# Side-chain replacements in a minibinder against a Clostridiales eL8/eL30/eS12/Gadd45 domain protein

The target, an eL8/eL30/eS12/Gadd45 domain-containing protein from a Clostridiales bacterium: MSEKVSGLLGLAFKAGHLVPGLEMGLKLIREGKAALAVLDQNAGANTQKKVKDACNHYQVQVMLLDAGILGLACGRPGMAAGAIRPGGFAEALRKLATHPKQ

The starting binder, 91 residues long: SSDEAFVEAFEAMAEAHENGEEPEAPEDDVKGLTPEQRKAVEDLRAEFLKHAKESSLSVLISYGQKAMVLGDELLTLAVARVIERVGLKNQ

The two are predicted to dock like this:
């Protein structure tokens, strides 16, 4: 389950559909160009608050990721947040999140 | 740009497969690989092209992960494109 999410995030990153980084992720959310926000569960309290507040305001779903998955996917250890553009990767990620036992 | 050229090559491969044509192999996009590594790249590409249309999301992700481990940037992008299409079809 986590391996498949990590793999899908890595592919989305290579294809330009995952925008890693708090500031770049927030920019995408505020511009209406994000279908999902992704957030490392070990992100600091201020980072989590910023992402969740922006997502609530702009009506963007937040996906909470197991620790280290986002960093692994982007080759950037410690990456705490990012955003996913609308399209097939966002829909595929949602499907994996709703069927974690498969 | 070189990124656009990679995307165009992957689109040509996917289109040739859909039309029943044999796709043209890109020149030397795997430079520096041993013969065993080159064969692994070629075998994975062939397997993907043969099975992509019928593959589940989980299997497609596996193809993409294998391509990334091999350093096959063209195949990585091709798999990503197929996953994007699959994700949209269930809208």
């Amino acid at each position: 389950m986590s391996e498949k999410v990590s793999g899908l995030l890595g592919l989305a990153f290579k294809a330009g559909h995952l925008v890693p980084g708090l500031e770049m992720g927030l920019k995408l959310i505020r511009e209406g160009k994000a279908a999902l926000a992704v957030l490392d569960q070990n992100a600091g309290a201020n980072t989590q608050k910023k992402v969740k507040d922006a997502c609530n305001h702009y009506q963007v779903q937040v996906m909470l990721l197991d620790a280290g998955i986002l960093g692994l996917a982007c080759g950037r250890p410690g990456m705490a947040a990012g955003a996913i553009r609308p399209g097939g990767f966002a829909e595929a990620l949602r499907k994996l999140a709703t069927h974690p036992k498969q | 740009s070189s990124d656009e050229a990679f995307v165009e090559a992957f689109e040509a491969m996917a289109e040739a497969h859909e039309n029943g044509e044999e796709p043209e192999a890109p020149e030397d996009d795997v430079k520096g690989l041993t013969p065993e590594q080159r064969k692994a790249v070629e075998d994975l590409r062939a397997e993907f092209l043969k099975h992509a249309k019928e593959s589940s999301l989980s299997v497609l992700i596996s193809y993409g992960q294998k391509a990334m481990v091999l350093g096959d940037e063209l195949l990585t992008l091709a798999v990503a494109r197929v996953i994007e299409r699959v994700g949209l079809k269930n809208q």

The site is mostly helical. Target Gly7, Leu8, Gly10 and Leu11 form a nonpolar stretch between Lys4 and Lys14, and Phe89, Ala92 and Leu96 extend that surface. The binder covers it mainly with helices 4 and 5, with Ile61 against target Lys4, Gly7 and Leu8. Every structure and every effect on binding described here is computed, not measured.

## Candidate 1: Q65N and E84R

If you make Q65N and E84R, predicted binding falls sharply. Binder Gln65, in helix 4, starts out hydrogen-bonded to the backbone of target Glu3 and resting on Gly7, while Glu84, in helix 5, lies against target Phe89. Asparagine has less reach and arginine reverses the charge, but the variant has no reliable pose in which to inspect either.

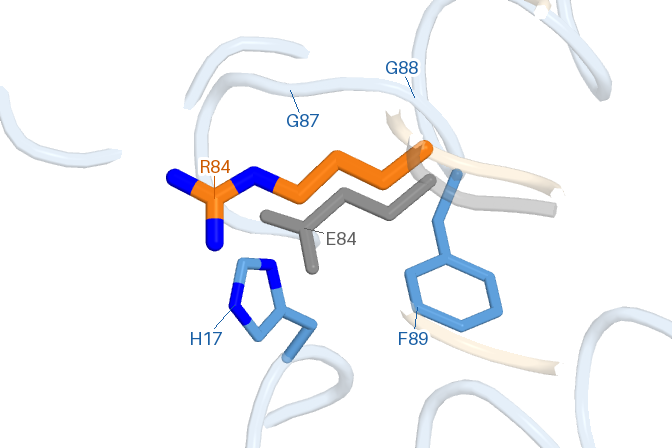
E84R near target His17, Gly87, Gly88 and Phe89, with the old side chain gray, the new one orange and target residues blue. The close-ups each come from a single predicted structure, whose polar contacts are dashed; the text follows the consensus of the predictions, so the two can differ.

## Candidate 2: L77N and L88I

The L77N, L88I variant is predicted to have lower affinity. Both sites are in helix 5. Binder Leu77 only grazes target Lys14, and asparagine loses even that. Leu88 lies on target Gly87 and Gly88, which isoleucine hardly reaches, perhaps because it branches closer to the backbone. Binder Leu57 also loses target Leu96, and binder Gln91 stops packing on target Glu91.

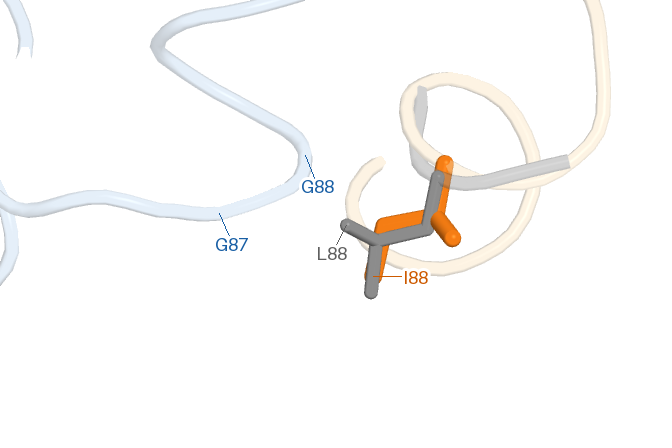
L88I beside target Gly87 and Gly88.

## Candidate 3: Q65S and I83M

Carrying Q65S and I83M, the binder forms a much weaker modelled interaction than the running best, and cannot be placed with confidence. Serine is probably too short for the bond from Gln65 to target Glu3. Binder Ile83, in helix 5, packs on target Leu8 and Phe89, and flexible methionine may fit there less snugly.

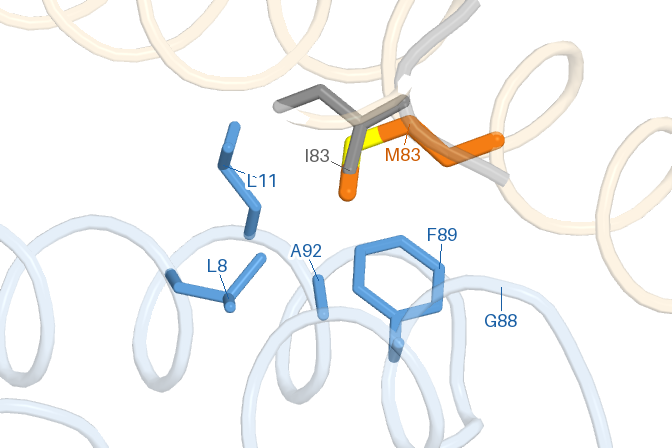
I83M among target Leu8, Leu11, Phe89 and Ala92.

## Candidate 4: L57V and Q91M

With L57V and Q91M applied, binding is expected to be greatly reduced. Binder Leu57, in helix 4, reaches target Ala92 and Leu96, and valine may fall short. Methionine cannot replicate the hydrogen bond from the binder's terminal Gln91 to target Glu91. No dependable pose emerges to show which matters.

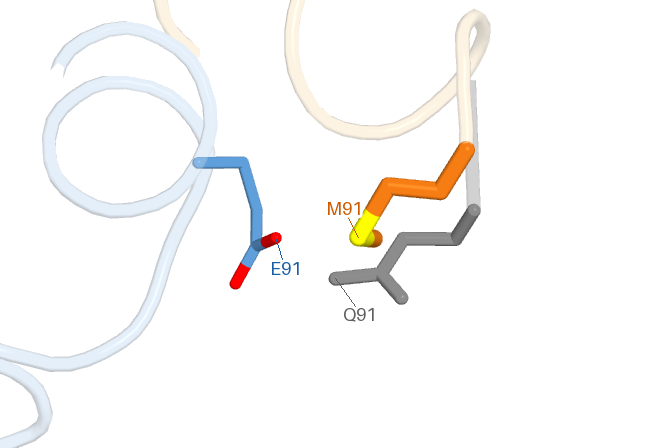
Q91M beside target Glu91.

## Candidate 5: A25I and S62D

If you make A25I and S62D, predicted binding goes up. At binder position 62, in helix 4, aspartate turns a hydrogen bond with target Lys4 into a salt bridge, and binder Ser58 gains a hydrogen bond to the same lysine. That pairing may help, though loop residue 25, which has no steady target contact, could contribute indirectly. Both replacements enter the running best.

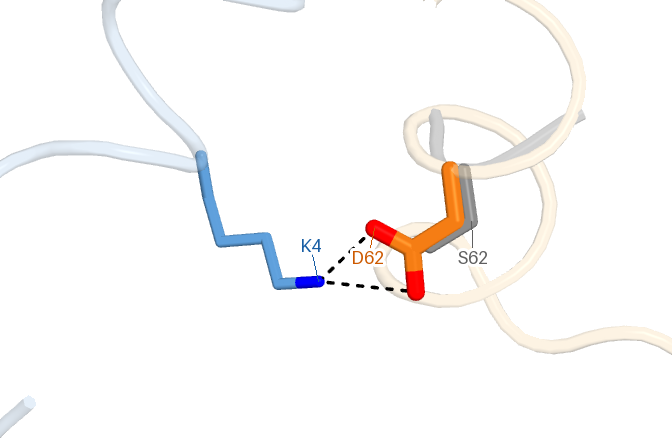
S62D beside target Lys4.

## Candidate 6: E73D and A80I

E73D with A80I is, by prediction, a strongly affinity-reducing change. Both lie in helix 5, where binder Glu73 has no steady target contact and Ala80 touches target Phe89. Aspartate is shorter and less favorable in helices, and isoleucine adds bulk, but without a trustworthy pose the cause stays open.

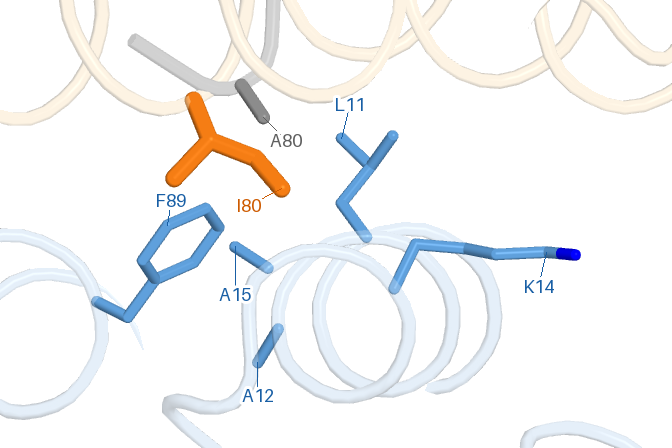
A80I among target Leu11, Lys14, Ala15 and Phe89.

## Candidate 7: D62N and Q91E

Carrying D62N and Q91E, the binder is predicted to interact more weakly than the running best. Neutral Asn62 gives up the salt bridge to target Lys4. Binder residue 91, which brushed target Glu91 and Lys95, now brushes only the lysine, possibly because the two glutamates repel. Binder Glu84 also comes off target Phe89, so several losses coincide.

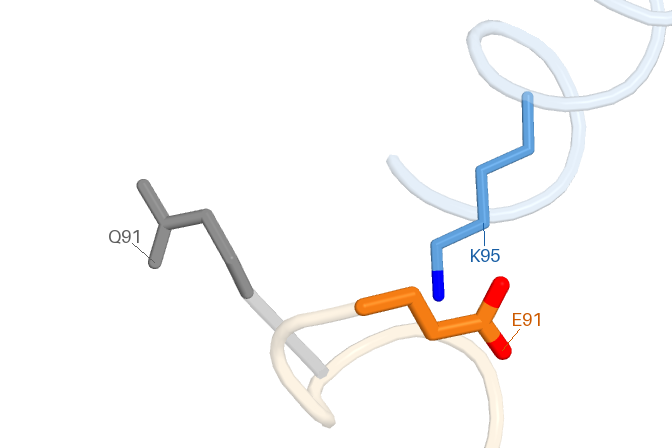
Q91E near target Lys95, with the old binder laid onto the new pose.

## Candidate 8: L57V, A80W, V86Y and G87T

With L57V, A80W, V86Y and G87T applied, computed binding drops steeply and the pose becomes uncertain. Valine shortens the side chain facing target Ala92 and Leu96. The others enlarge helix 5: position 80 against target Phe89, and 86 and 87 where they skim target Lys95. Crowding is plausible, especially from tryptophan.

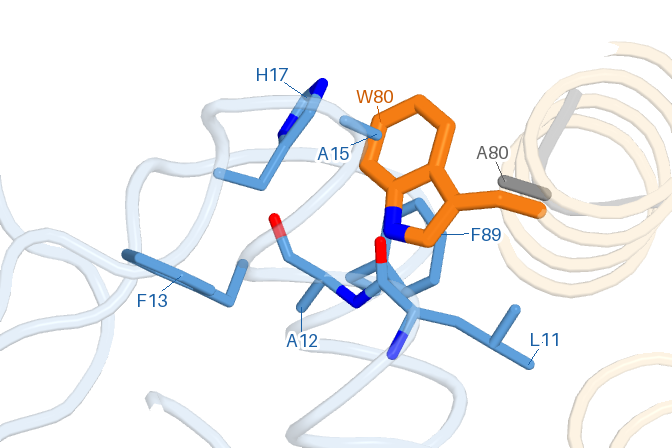
A80W near target Leu11, Ala15, His17 and Phe89, with the variant laid onto the earlier design's pose.

## Candidate 9: Q65E and I83M

If you make Q65E and I83M, predicted binding goes far down, leaving no convincing pose. Glutamate puts a charge where binder Gln65 rests on target Gly7, and methionine again reshapes the contact with target Leu8 and Phe89. Both candidates with I83M also change position 65, so the two effects cannot be separated.

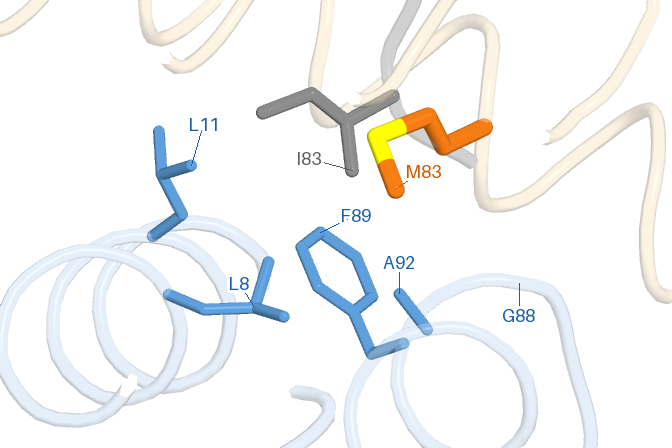
I83M near target Leu8, Leu11, Gly88 and Phe89.

## Candidate 10: G64A and M68W

The G64A, M68W variant has much lower predicted affinity and no well-defined pose. In helix 4, binder Gly64 sits just off target Leu11, and Met68 lies across target Gly10, Leu11 and Lys14. The helices may approach too closely here for an added methyl group and a rigid indole.

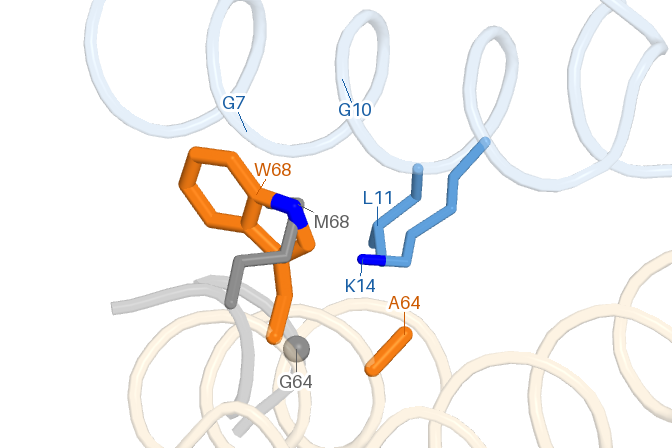
M68W and G64A facing target Gly7, Gly10, Leu11 and Lys14.

## Candidate 11: D29L, L77F, A78G and A80I

Carrying D29L, L77F, A78G and A80I, the binder forms a stronger modelled interaction than the running best. Where Ala80 touched only target Phe89, Ile80 also reaches Lys14 and Ala15. Binder Glu73 gains a salt bridge to target Lys14, and Asp62 now packs on target Lys4. The new residues at 29 (helix 2), 77 and 78 make no steady target contact.

Better filling at position 80 is an attractive explanation, but A80I fared badly alongside E73D, so any benefit presumably depends on its surroundings. All four replacements are kept.

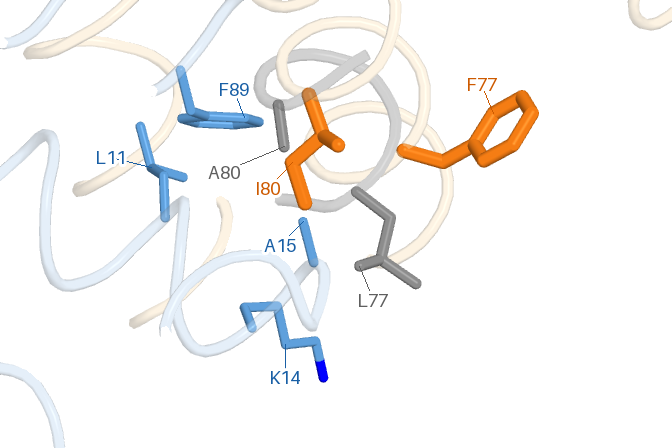
A80I and L77F with target Leu11, Lys14, Ala15 and Phe89.

## Candidate 12: L57R and S58R

With L57R and S58R applied, binding is expected to be severely reduced. Binder Leu57 packs on target Ala92, and Ser58 hydrogen-bonds to target Lys4. Long, positive side chains seem ill suited to a nonpolar patch bordered by lysines, although there is no reliable pose to confirm it.

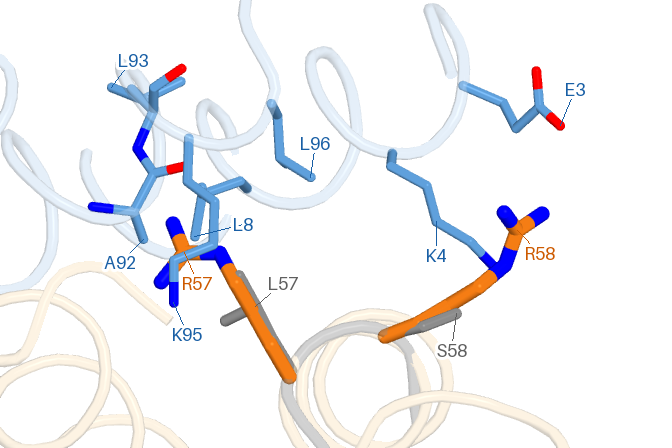
L57R and S58R near target Lys4, Leu8, Ala92 and Leu96, with the variant laid onto the earlier design's pose.

## Candidate 13: S55A, I80R, R81A and G87A

If you make S55A, I80R, R81A and G87A, predicted binding collapses, along with confidence in the pose. Binder Ser55 and Arg81 have no steady target contact, and binder Gly87 only skims the target. I suspect Arg80, which brings positive charge to where isoleucine packs on target Lys14, Ala15 and Phe89, but it is not tested alone.

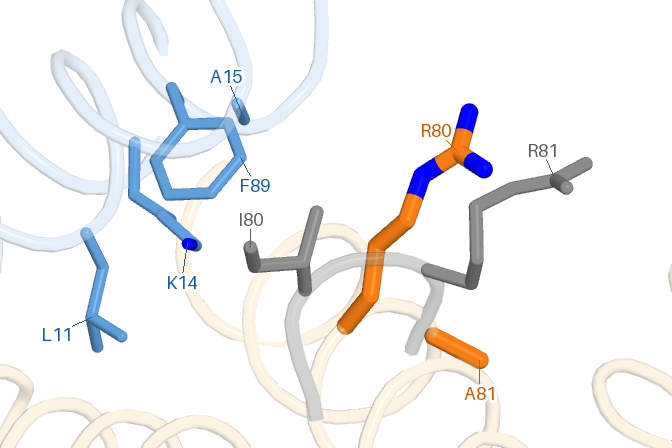
I80R and R81A near target Leu11, Lys14, Ala15 and Phe89, with the variant laid onto the earlier design's pose.

## Candidate 14: G64A, E73R, E84A and G87M

Together, G64A, E73R, E84A and G87M are predicted to lower affinity greatly. Arginine cannot keep Glu73's salt bridge to target Lys14, nor alanine the hydrogen bond that binder Glu84 now makes to target His17. Both binder glycines also acquire side chains close to the target. Any of these might explain why no pose is convincing.

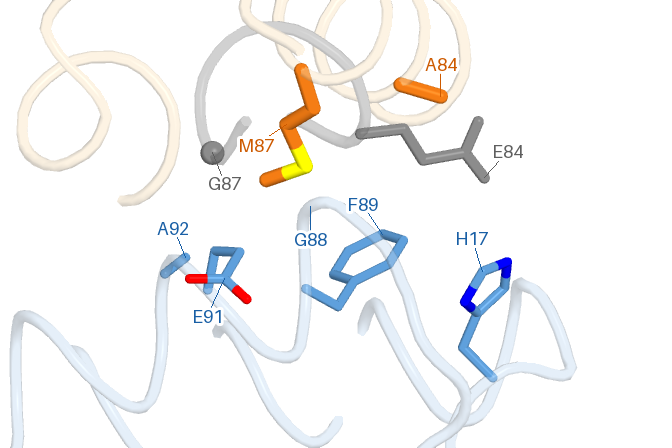
E84A and G87M near target His17, Gly88, Phe89, Glu91 and Ala92.

## Candidate 15: I80Y and E84Q

Carrying I80Y and E84Q, the binder has a weaker computed interaction than the running best. Gln84 retains the contacts with target His17 and Phe89. Tyr80 keeps isoleucine's partners and adds target Leu11, and the backbone of binder Gly87 bonds to target Lys95. However, binder Thr76 loses target Lys14. The ring may displace its neighbors; added contacts alone do not ensure a better fit.

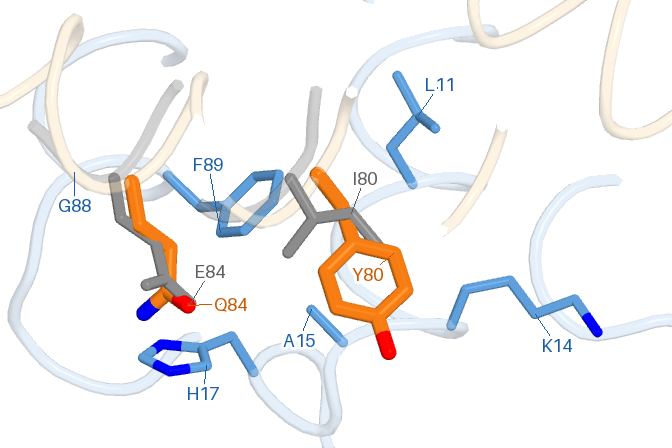
I80Y and E84Q with target Leu11, Lys14, Ala15, His17 and Phe89.

## Candidate 16: M68F and N90D

With M68F and N90D applied, binding is predicted to be reduced. Phe68 keeps target Lys14 but loses Gly10 and Leu11, suggesting that a ring follows this surface less well than methionine. Binder Glu73 and Thr76 both lose target Lys14. Loop residue 90 no longer grazes target Lys95, though the backbone of binder Val86 gains a hydrogen bond to it.

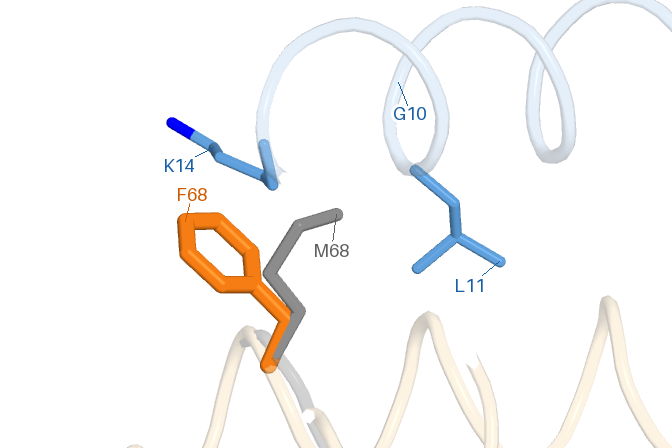
M68F facing target Gly10, Leu11 and Lys14.

## Candidate 17: V79I and R85F

If you make V79I and R85F, predicted binding rises. Neither helix 5 position contacts the target steadily, before or after. The visible gain is a hydrogen bond from the backbone of binder Val86 to target Lys95, but the preceding candidate had that too, so the contacts do not really explain the result. The helix may simply sit better. Both replacements are carried forward.

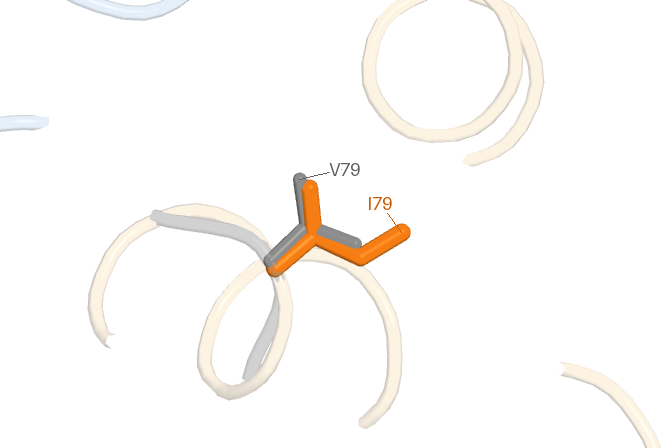
V79I, with no target residue close enough to be drawn.

## Candidate 18: E54L and D62K

E54L with D62K is predicted to be roughly affinity-neutral. Lys62 loses both the packing and the salt bridge with target Lys4, and loop residue 54 stops grazing that lysine, while binder Gln65 settles onto target Gly7. The salt bridge therefore seems dispensable in this setting. The running best is unchanged.

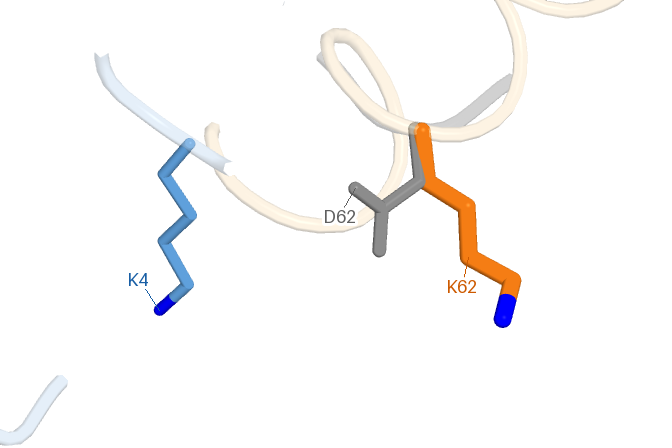
D62K near target Lys4.

## Candidate 19: E84V and L88N

Carrying E84V and L88N, the binder forms a far weaker modelled interaction than the running best. Val84 still touches target Phe89 but cannot hydrogen-bond to His17, and polar Asn88 leaves target Gly87 and Gly88. Together, these losses probably loosen the end of helix 5.

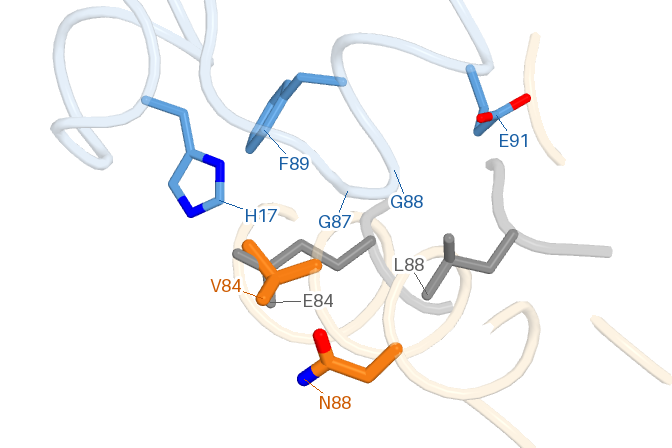
E84V and L88N near target His17, Gly87, Gly88 and Phe89.

## The final design

The best design overall is candidate 17, which carries A25I, D29L, S62D, L77F, A78G, V79I, A80I and R85F. Its interface is confidently modelled, and it is predicted to bind far better than the starting binder.

Final sequence: SSDEAFVEAFEAMAEAHENGEEPEIPEDLVKGLTPEQRKAVEDLRAEFLKHAKESSLSVLIDYGQKAMVLGDELLTFGIIRVIEFVGLKNQ

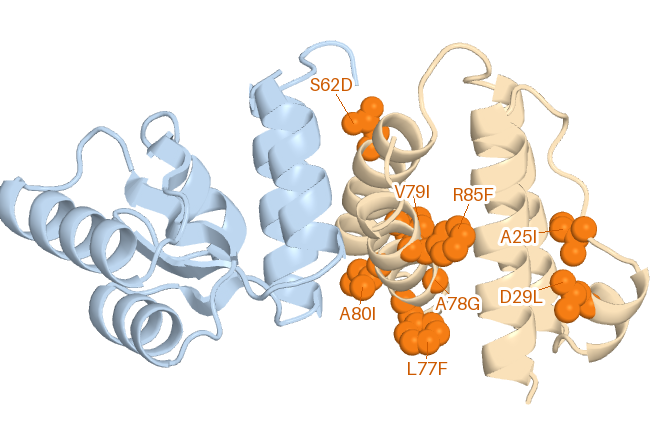
The whole final complex, with the target pale blue, the binder pale orange and side chains that differ from the start as orange spheres.

## What this target wants from a binder

The predictions favor medium-sized aliphatic side chains at the center. On helix 4, these are Leu57 against target Ala92, Ile61 against Lys4, Gly7 and Leu8, and Met68 across Gly10, Leu11 and Lys14. On helix 5, they are Ile80 against target Lys14, Ala15 and Phe89, Ile83 against Leu8 and Phe89, and Leu88 over Gly87 and Gly88. Binder Thr76 also packs on target Lys14.

Around the rim, the favored designs offer hydrogen-bond acceptors. Binder Glu84 meets target His17, and the backbone at binder positions 86, 87 and 89 engages target Lys95. Binder Ser58 and Asp62 meet target Lys4, although the acid at 62 appears optional.

The predictions disfavor variants with aromatic rings at binder positions 68 or 80, arginine at 57, 58, 73, 80 or 84, side chains added at Gly64 or Gly87, or replacements of Leu57, Gln65, Ile83 or Leu88. Because every candidate combines replacements, these are patterns across variants, and no single position's effect is isolated.